# Designing a minibinder against a DUF371 protein

The target is a DUF371 domain-containing protein from a Candidatus Woesearchaeota archaeon.

Target sequence: MYTFTCRGHIGIKGLHATQLAFTKGAHLTAGDHILGIKATFEPEKVQQLLKGKSSVTVHVAIDSIKDTLTASINPGYRHKDEMVFRTGEFTADRILGTKASKGAKQISQELITAASNPESVIVVGLDFQ

Starting binder sequence: QEEEGLSEKEIKIIRQALSIVKDEDPEDIFSIAKDLLRQNGIDPSRERLRKIVMEVLEELEKQ

Computed backbone of the complex, before any changes:
Amino acid sequence: MYTFTCRGHIGIKGLHATQLAFTKGAHLTAGDHILGIKATFEPEKVQQLLKGKSSVTVHVAIDSIKDTLTASINPGYRHKDEMVFRTGEFTADRILGTKASKGAKQISQELITAASNPESVIVVGLDFQ
Amino acid sequence: QEEEGLSEKEIKIIRQALSIVKDEDPEDIFSIAKDLLRQNGIDPSRERLRKIVMEVLEELEKQ
Repeated sequence: MYTFTCRGHIGIKGLHATQLAFTKGAHLTAGDHILGIKATFEPEKVQQLLKGKSSVTVHVAIDSIKDTLTASINPGYRHKDEMVFRTGEFTADRILGTKASKGAKQISQELITAASNPESVIVVGLDFQ
Repeated sequence: QEEEGLSEKEIKIIRQALSIVKDEDPEDIFSIAKDLLRQNGIDPSRERLRKIVMEVLEELEKQ
């Protein structure tokens, strides 16, 4: 499992029905789909790890609050700052997963509430299969 | 206050992340710590990784 961290932000609202994302960026002006900022993932490492894999399980945790989603891997994922999951089949360079089982709106409200706290540390695990 | 190339803030983030996963299997804890350290520019030897993880876990037990 490949693990990285994000931080919370007051703008994390969990409103997007079809997208969920993590960003390496430090600022959030519109965050309907963003679940964490200041993400520490290594894009080149993620690109290496996804090779030959067809699916990913995404584990998200803040303290004891946990949620998961699954997605089909976009083998064309390559982006310096963004990691996006979409419920649909559309692909772009920032999209790691398609046919995702959840967008941001389907993440548990307890986890979204915790992610809205800027002091929260969000632990993300990627299980490539 | 710092462990070779890490700021106090980065060390705090790593401690918080490990506190969240401290109840996982020991192999997962070491794998997670290795990933977090590498993401912060530290590629530790196996012995150094063990020392860092044990120090953090001992600190968490005092809380």

All structures and effects on binding here are a computer model's informed guesses, and none has been measured.

## Helices 1 and 2 of the binder

What happens when the starting binder takes I to N at position 20 in helix 1, plus I to L at 32 and Q to F at 39 in helix 2? The candidate is a poorer predicted binder. Neither version docks convincingly, so contacts cannot explain the difference, and the start remains the working design.

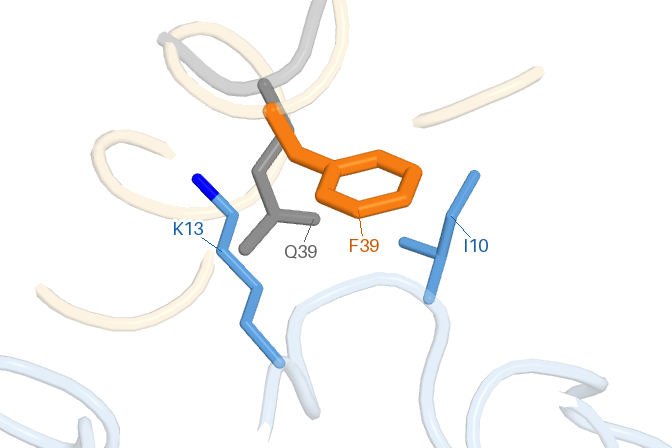
Q to F at position 39 near target I10 and K13, with the old binder overlaid on the new pose, the old side chain gray, the new one orange and target residues blue. The close-ups each come from a single predicted structure, whose polar contacts are dashed; the text goes by what most predictions agree on, which may be fewer bonds.

How about I to F at position 32 alone? This is predicted to be deleterious. The aromatic ring offers more nonpolar surface, but the binder's placement stays uncertain.

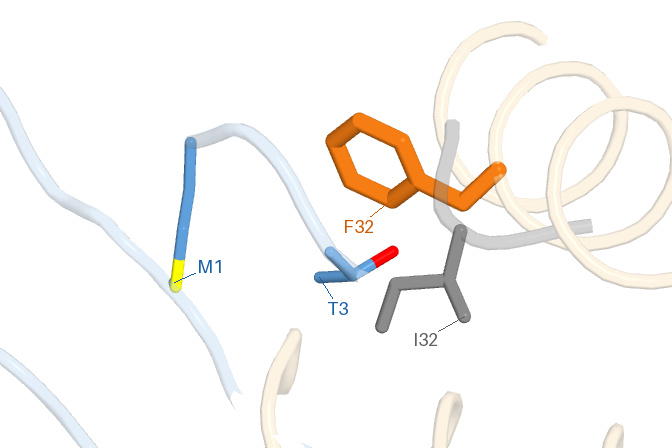
I to F at position 32, with target M1 and T3.

What if helix 1 takes K to F at position 9, R to K at 15 and S to A at 19? The candidate is a better predicted binder and becomes the working design, now with a defined position on the target. Its F9 rests against target V121, the backbone of A19 hydrogen-bonds to target K66, and K15 has no lasting partner. A ring plausibly suits valine better than a charged lysine does, though credit belongs to the substitutions as a group.

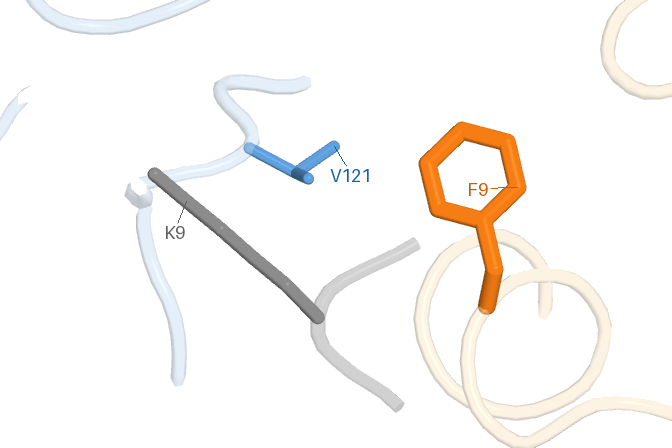
K to F at position 9 beside target V121, with the old binder overlaid on the new pose.

## Helix 2 and the target's N-terminal strand

How does L to H at position 36 fare? It is predicted to destabilize the complex greatly. The binder's L36 lies against T3 and F4 in a target strand, and with histidine the docking becomes uncertain. A polar ring is probably a poor replacement for that nonpolar contact.

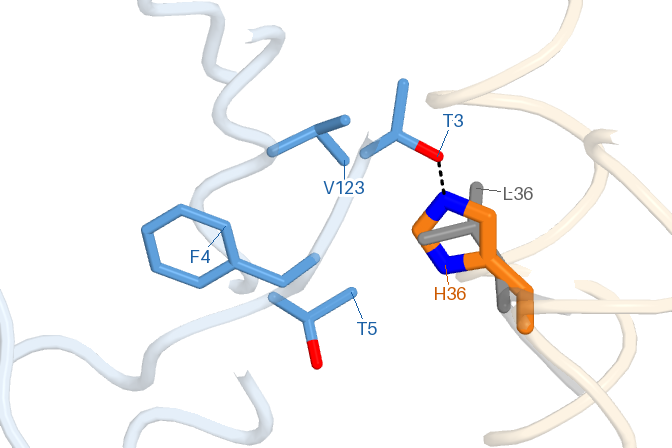
L to H at position 36, with target T3, F4, T5 and V123.

And Q to I at position 39, a turn further along? The candidate is predicted to bind much more weakly. The binder's Q39 hydrogen-bonds to the target's T3 backbone and to T40, while leaning against F4 and T40. Isoleucine's side chain cannot make such bonds, which may be why the binder loses its defined position.

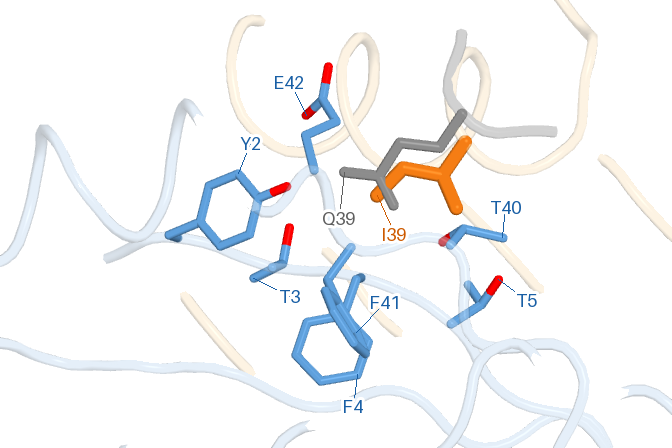
Q to I at position 39, with target T3, F4 and T40.

What does L to A at position 36 do? It makes a far poorer predicted binder, with no reliable placement. Alanine is nonpolar and favors helices, but is presumably too short to cover target T3 and F4 as leucine does.

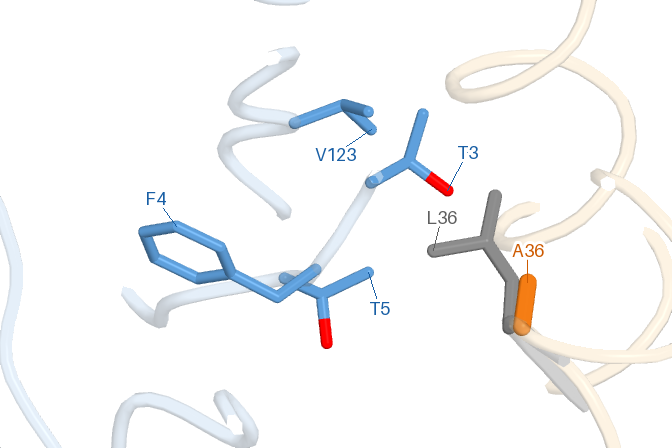
L to A at position 36, with target T3, F4, T5 and V123.

What follows from Q to Y at position 16, Q to H at 39 and N to D at 40? The combination is predicted to be strongly deleterious, leaving the docking unresolved. In the working design, Q16 touches target D63 and V123 and hydrogen-bonds to the V121 backbone, while N40 hydrogen-bonds to target T5. Counting Q39, every replaced residue is a hydrogen-bonding amide, so the blame cannot be assigned to one.

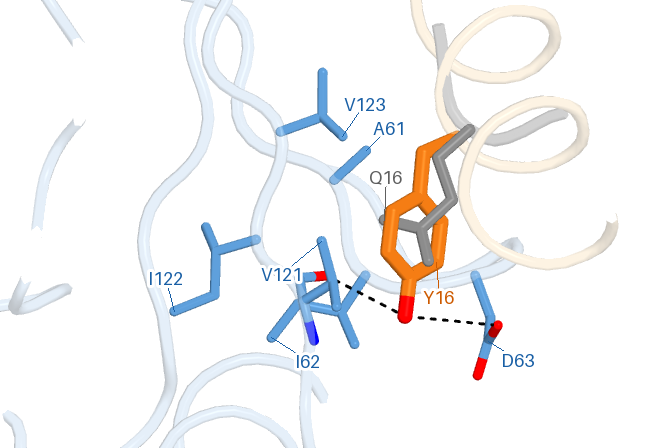
Q to Y at position 16, with target I62, D63, V121 and V123.

## Binder position 20 and other sites along the helices

Consider I to D at position 20, K to Y at 22 and Q to N at 39: what would you expect? Predicted binding is much weaker. The binder's I20 nestles among target M1, H59, A61 and V123, while its loop residue K22 has no regular partner. Aspartate brings charge to a largely nonpolar patch, and asparagine shortens the amide's reach at 39. Either could account for the binder no longer settling.

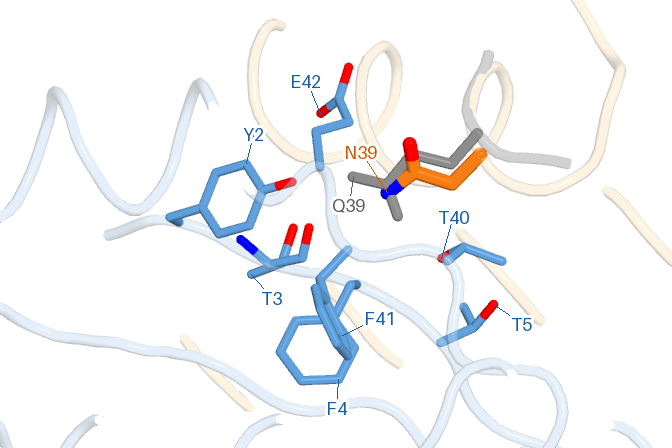
Q to N at position 39, with target T3, F4 and T40.

What about just I to H at position 20? This is predicted to destabilize the complex severely, and no clear docking survives. A flat, polar ring likely fits against target A61 and V123 less well than branched isoleucine.

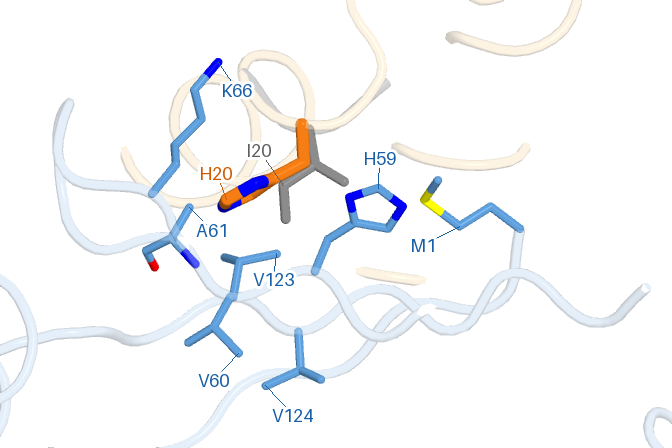
I to H at position 20, with target M1, H59, A61 and V123.

How does I to R at position 20 compare with the working design? It too is a far poorer predicted binder, without a dependable position. Arginine has a nonpolar stem, but its length and charged tip appear ill suited to isoleucine's patch.

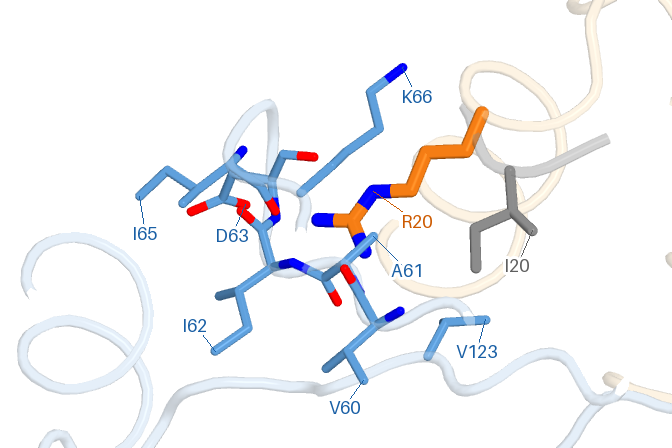
I to R at position 20, with target A61, D63, K66 and V123.

What comes of Q to K at position 16, L to F at 36 and Q to P at 39? A large destabilization is predicted, and the docking turns uncertain. Both binder glutamines are gone, and a bulkier residue replaces the leucine facing target T3 and F4. Proline also tends to break helices, so several explanations compete.

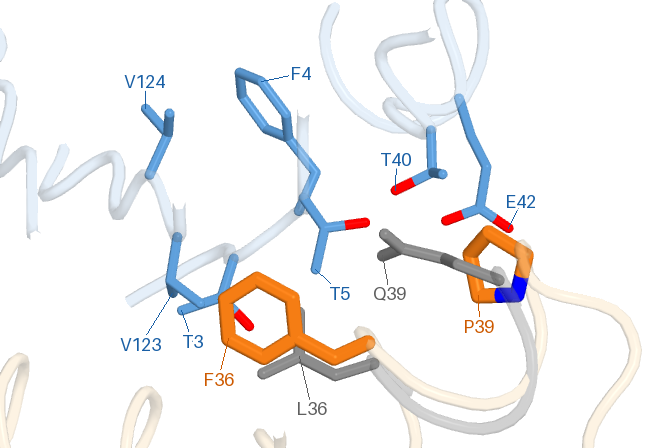
Q to P at position 39 and L to F at 36, with target T3, F4, T5 and T40.

Suppose the binder takes K to L at position 12, I to L at 20 and L to Q at 36? It is predicted to bind far more weakly and cannot be placed reliably. Its K12 only grazes target D63, E119 and V121, whereas I20 and L36 make firmer contacts. Polar glutamine at 36 is a reasonable suspect, though it is not tested alone.

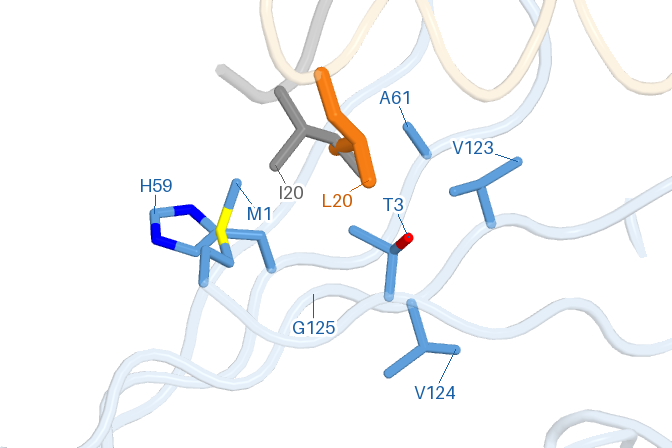
I to L at position 20, with target M1, H59, A61 and V123.

## Helix 1 and its surroundings

What is the effect of A to M at position 17? The candidate is a much better predicted binder and becomes the working design. Yet methionine, like alanine, only brushes target V123. Next door, the binder's Q16 gains contact with target I62 and a hydrogen bond to the D63 backbone, although binder D35 also comes near the similarly charged target E42. Methionine may help indirectly by adjusting how the helix sits, since its own contacts do not explain the gain.

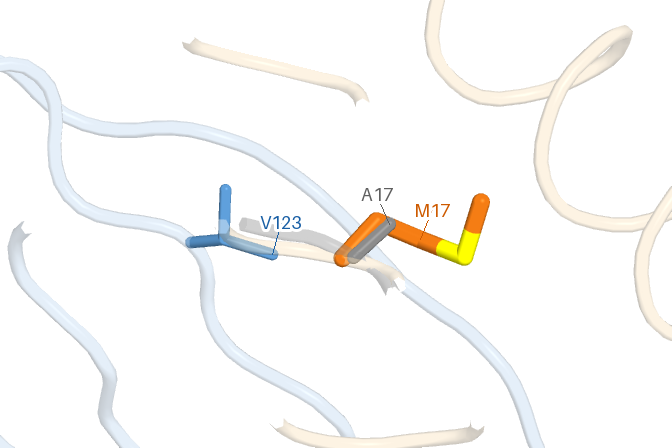
A to M at position 17, with target V123.

Where do F to Y at position 9, K to L at 12 and Q to F at 39 lead? They are predicted to be highly deleterious, and the docking becomes doubtful. The binder's F9 and K12 both rest on target V121 in the working design, so their replacements may matter. However, phenylalanine at 39 cannot hydrogen-bond to target T3 and T40, and that loss might suffice, as the earlier isoleucine suggests.

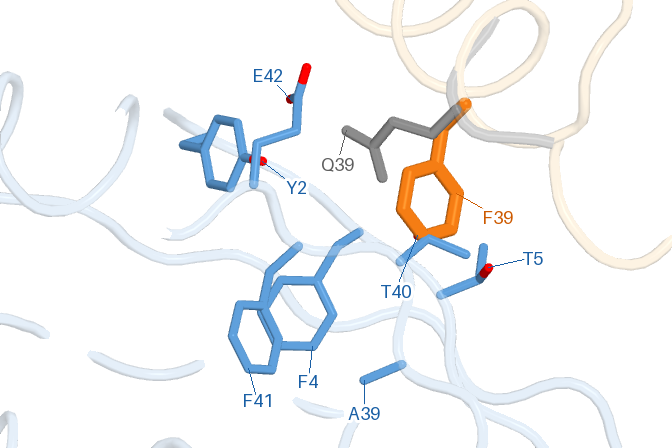
Q to F at position 39, with target F4, T5 and T40.

What does I to L at position 20 do on its own? Predicted binding weakens. Leucine still meets target H59, A61 and V123 but loses M1, and the binder's Q16 loses a hydrogen bond to the target's A61 backbone. Easing the close approach of binder D35 to target E42 evidently does not compensate. The two side chains are isomers, so shape seems to matter here as well as hydrophobicity.

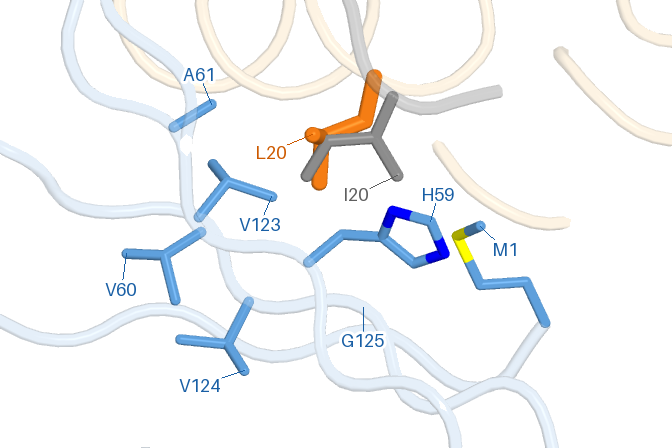
I to L at position 20, with target M1, H59, A61 and V123.

How do Q to N at position 16, I to T at 20 and D to N at 35 fare together? The result is a far poorer predicted binder. N16 keeps hydrogen bonds to the backbone of target D63 and V121, but not A61. The smaller, more polar T20 retains only target H59 from isoleucine's patch, a likely cost. N35 escapes repulsion from target E42 but gives up a salt bridge with target K45.

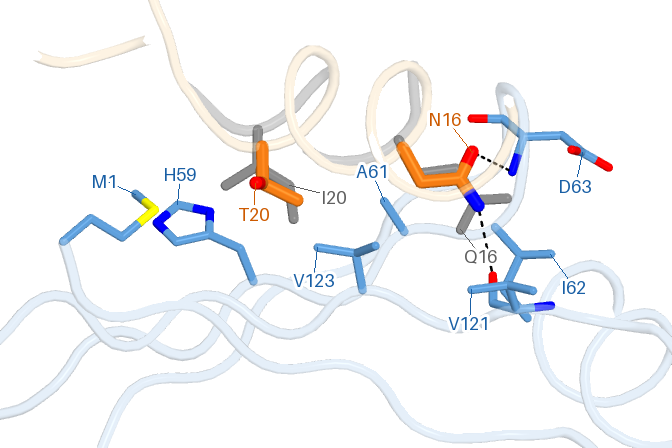
Q to N at position 16 and I to T at 20, with target H59, A61, D63, V121 and V123.

What happens with L to R at position 36? The complex is predicted to be greatly destabilized, with no settled arrangement. In the working design, L36 spans target T3, F4 and T5. Like the other replacements here, long and charged arginine seems unable to reproduce leucine's nonpolar fit.

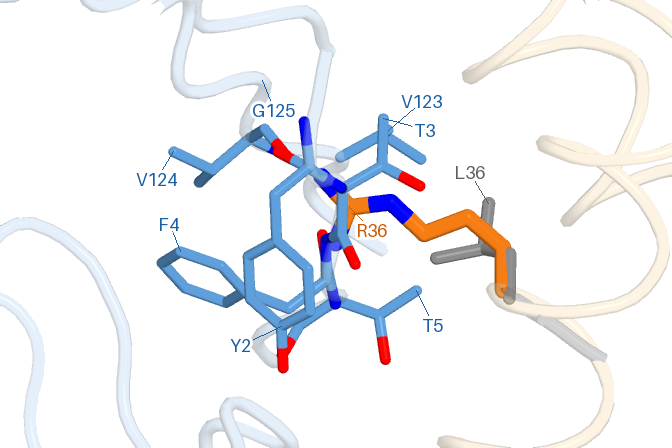
L to R at position 36, with target T3, F4, T5 and V123.

And Q to S at position 16? This candidate is predicted to bind much more tightly and becomes the working design. Serine still touches target I62 and V123 and hydrogen-bonds to the backbone of D63 and V121, while giving up the A61 bond and glutamine's snug contact with D63. Nearby, binder F9 reaches target R7, binder K12 hydrogen-bonds to the target's E119 backbone, and binder K15 settles against target D63. Binder V21 and L36 lose target M1 and T5, respectively.

The small side chain may let this stretch of helix sit closer. Asparagine makes the same contacts as serine, which suggests that its accompanying substitutions could account for that candidate's outcome.

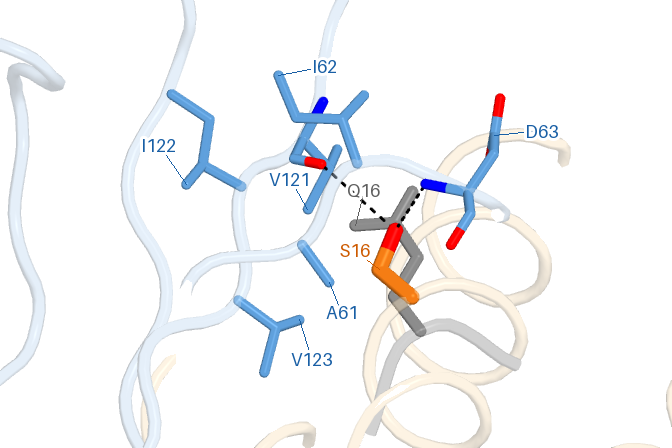
Q to S at position 16, with target A61, I62, D63, V121 and V123.

What about E to R at position 8? It is predicted to be roughly neutral, so the working design keeps E8. Neither residue engages the target consistently, which probably explains why reversing the charge matters so little.

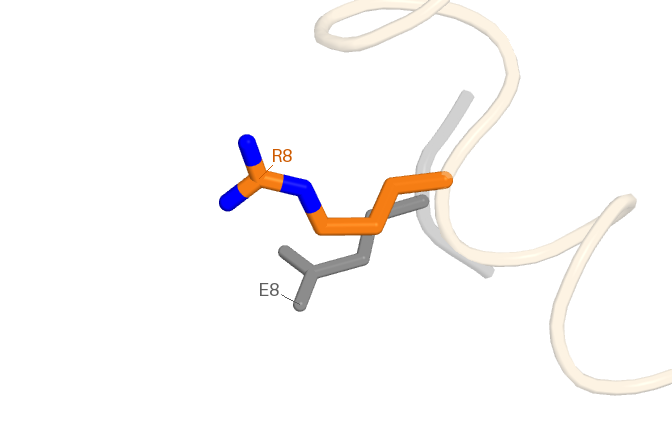
E to R at position 8, with no target residue close enough to draw.

## What the target asks of a binder

The best design carries K to F at position 9, R to K at 15, Q to S at 16, A to M at 17 and S to A at 19. It is a far better predicted binder than the start, and its interface is modelled with confidence.

Its sequence: QEEEGLSEFEIKIIKSMLAIVKDEDPEDIFSIAKDLLRQNGIDPSRERLRKIVMEVLEELEKQ

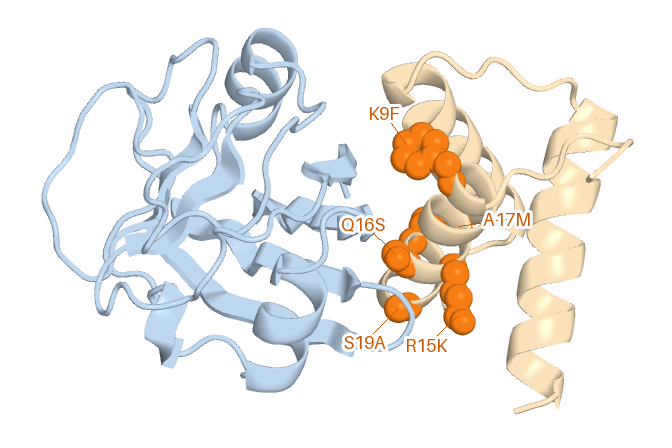
The final complex, with the target pale blue, the binder pale orange and side chains that differ from the start as orange spheres.

On helix 1, the predictions favor isoleucine at position 20 against target M1, H59, A61 and V123, and a small hydrogen-bonding serine at 16 facing the target backbone at D63 and V121. Methionine beats alanine at 17, apparently indirectly. F9, K15 and A19, which meet target V121, D63 and K66 respectively, are favored as a set.

On helix 2, they favor leucine at 36 against target T3 and F4, and glutamine at 39 to hydrogen-bond with target T3 and T40. Binder K12, I13, I32 and N40 complete the modelled interface, though their individual roles are less well tested.

The predictions argue against polar or charged residues at 20 and 36, against shrinking 36, and against removing the amide at 39. Even leucine at 20 carries a predicted cost, whereas position 8, away from the target, tolerates a change of charge.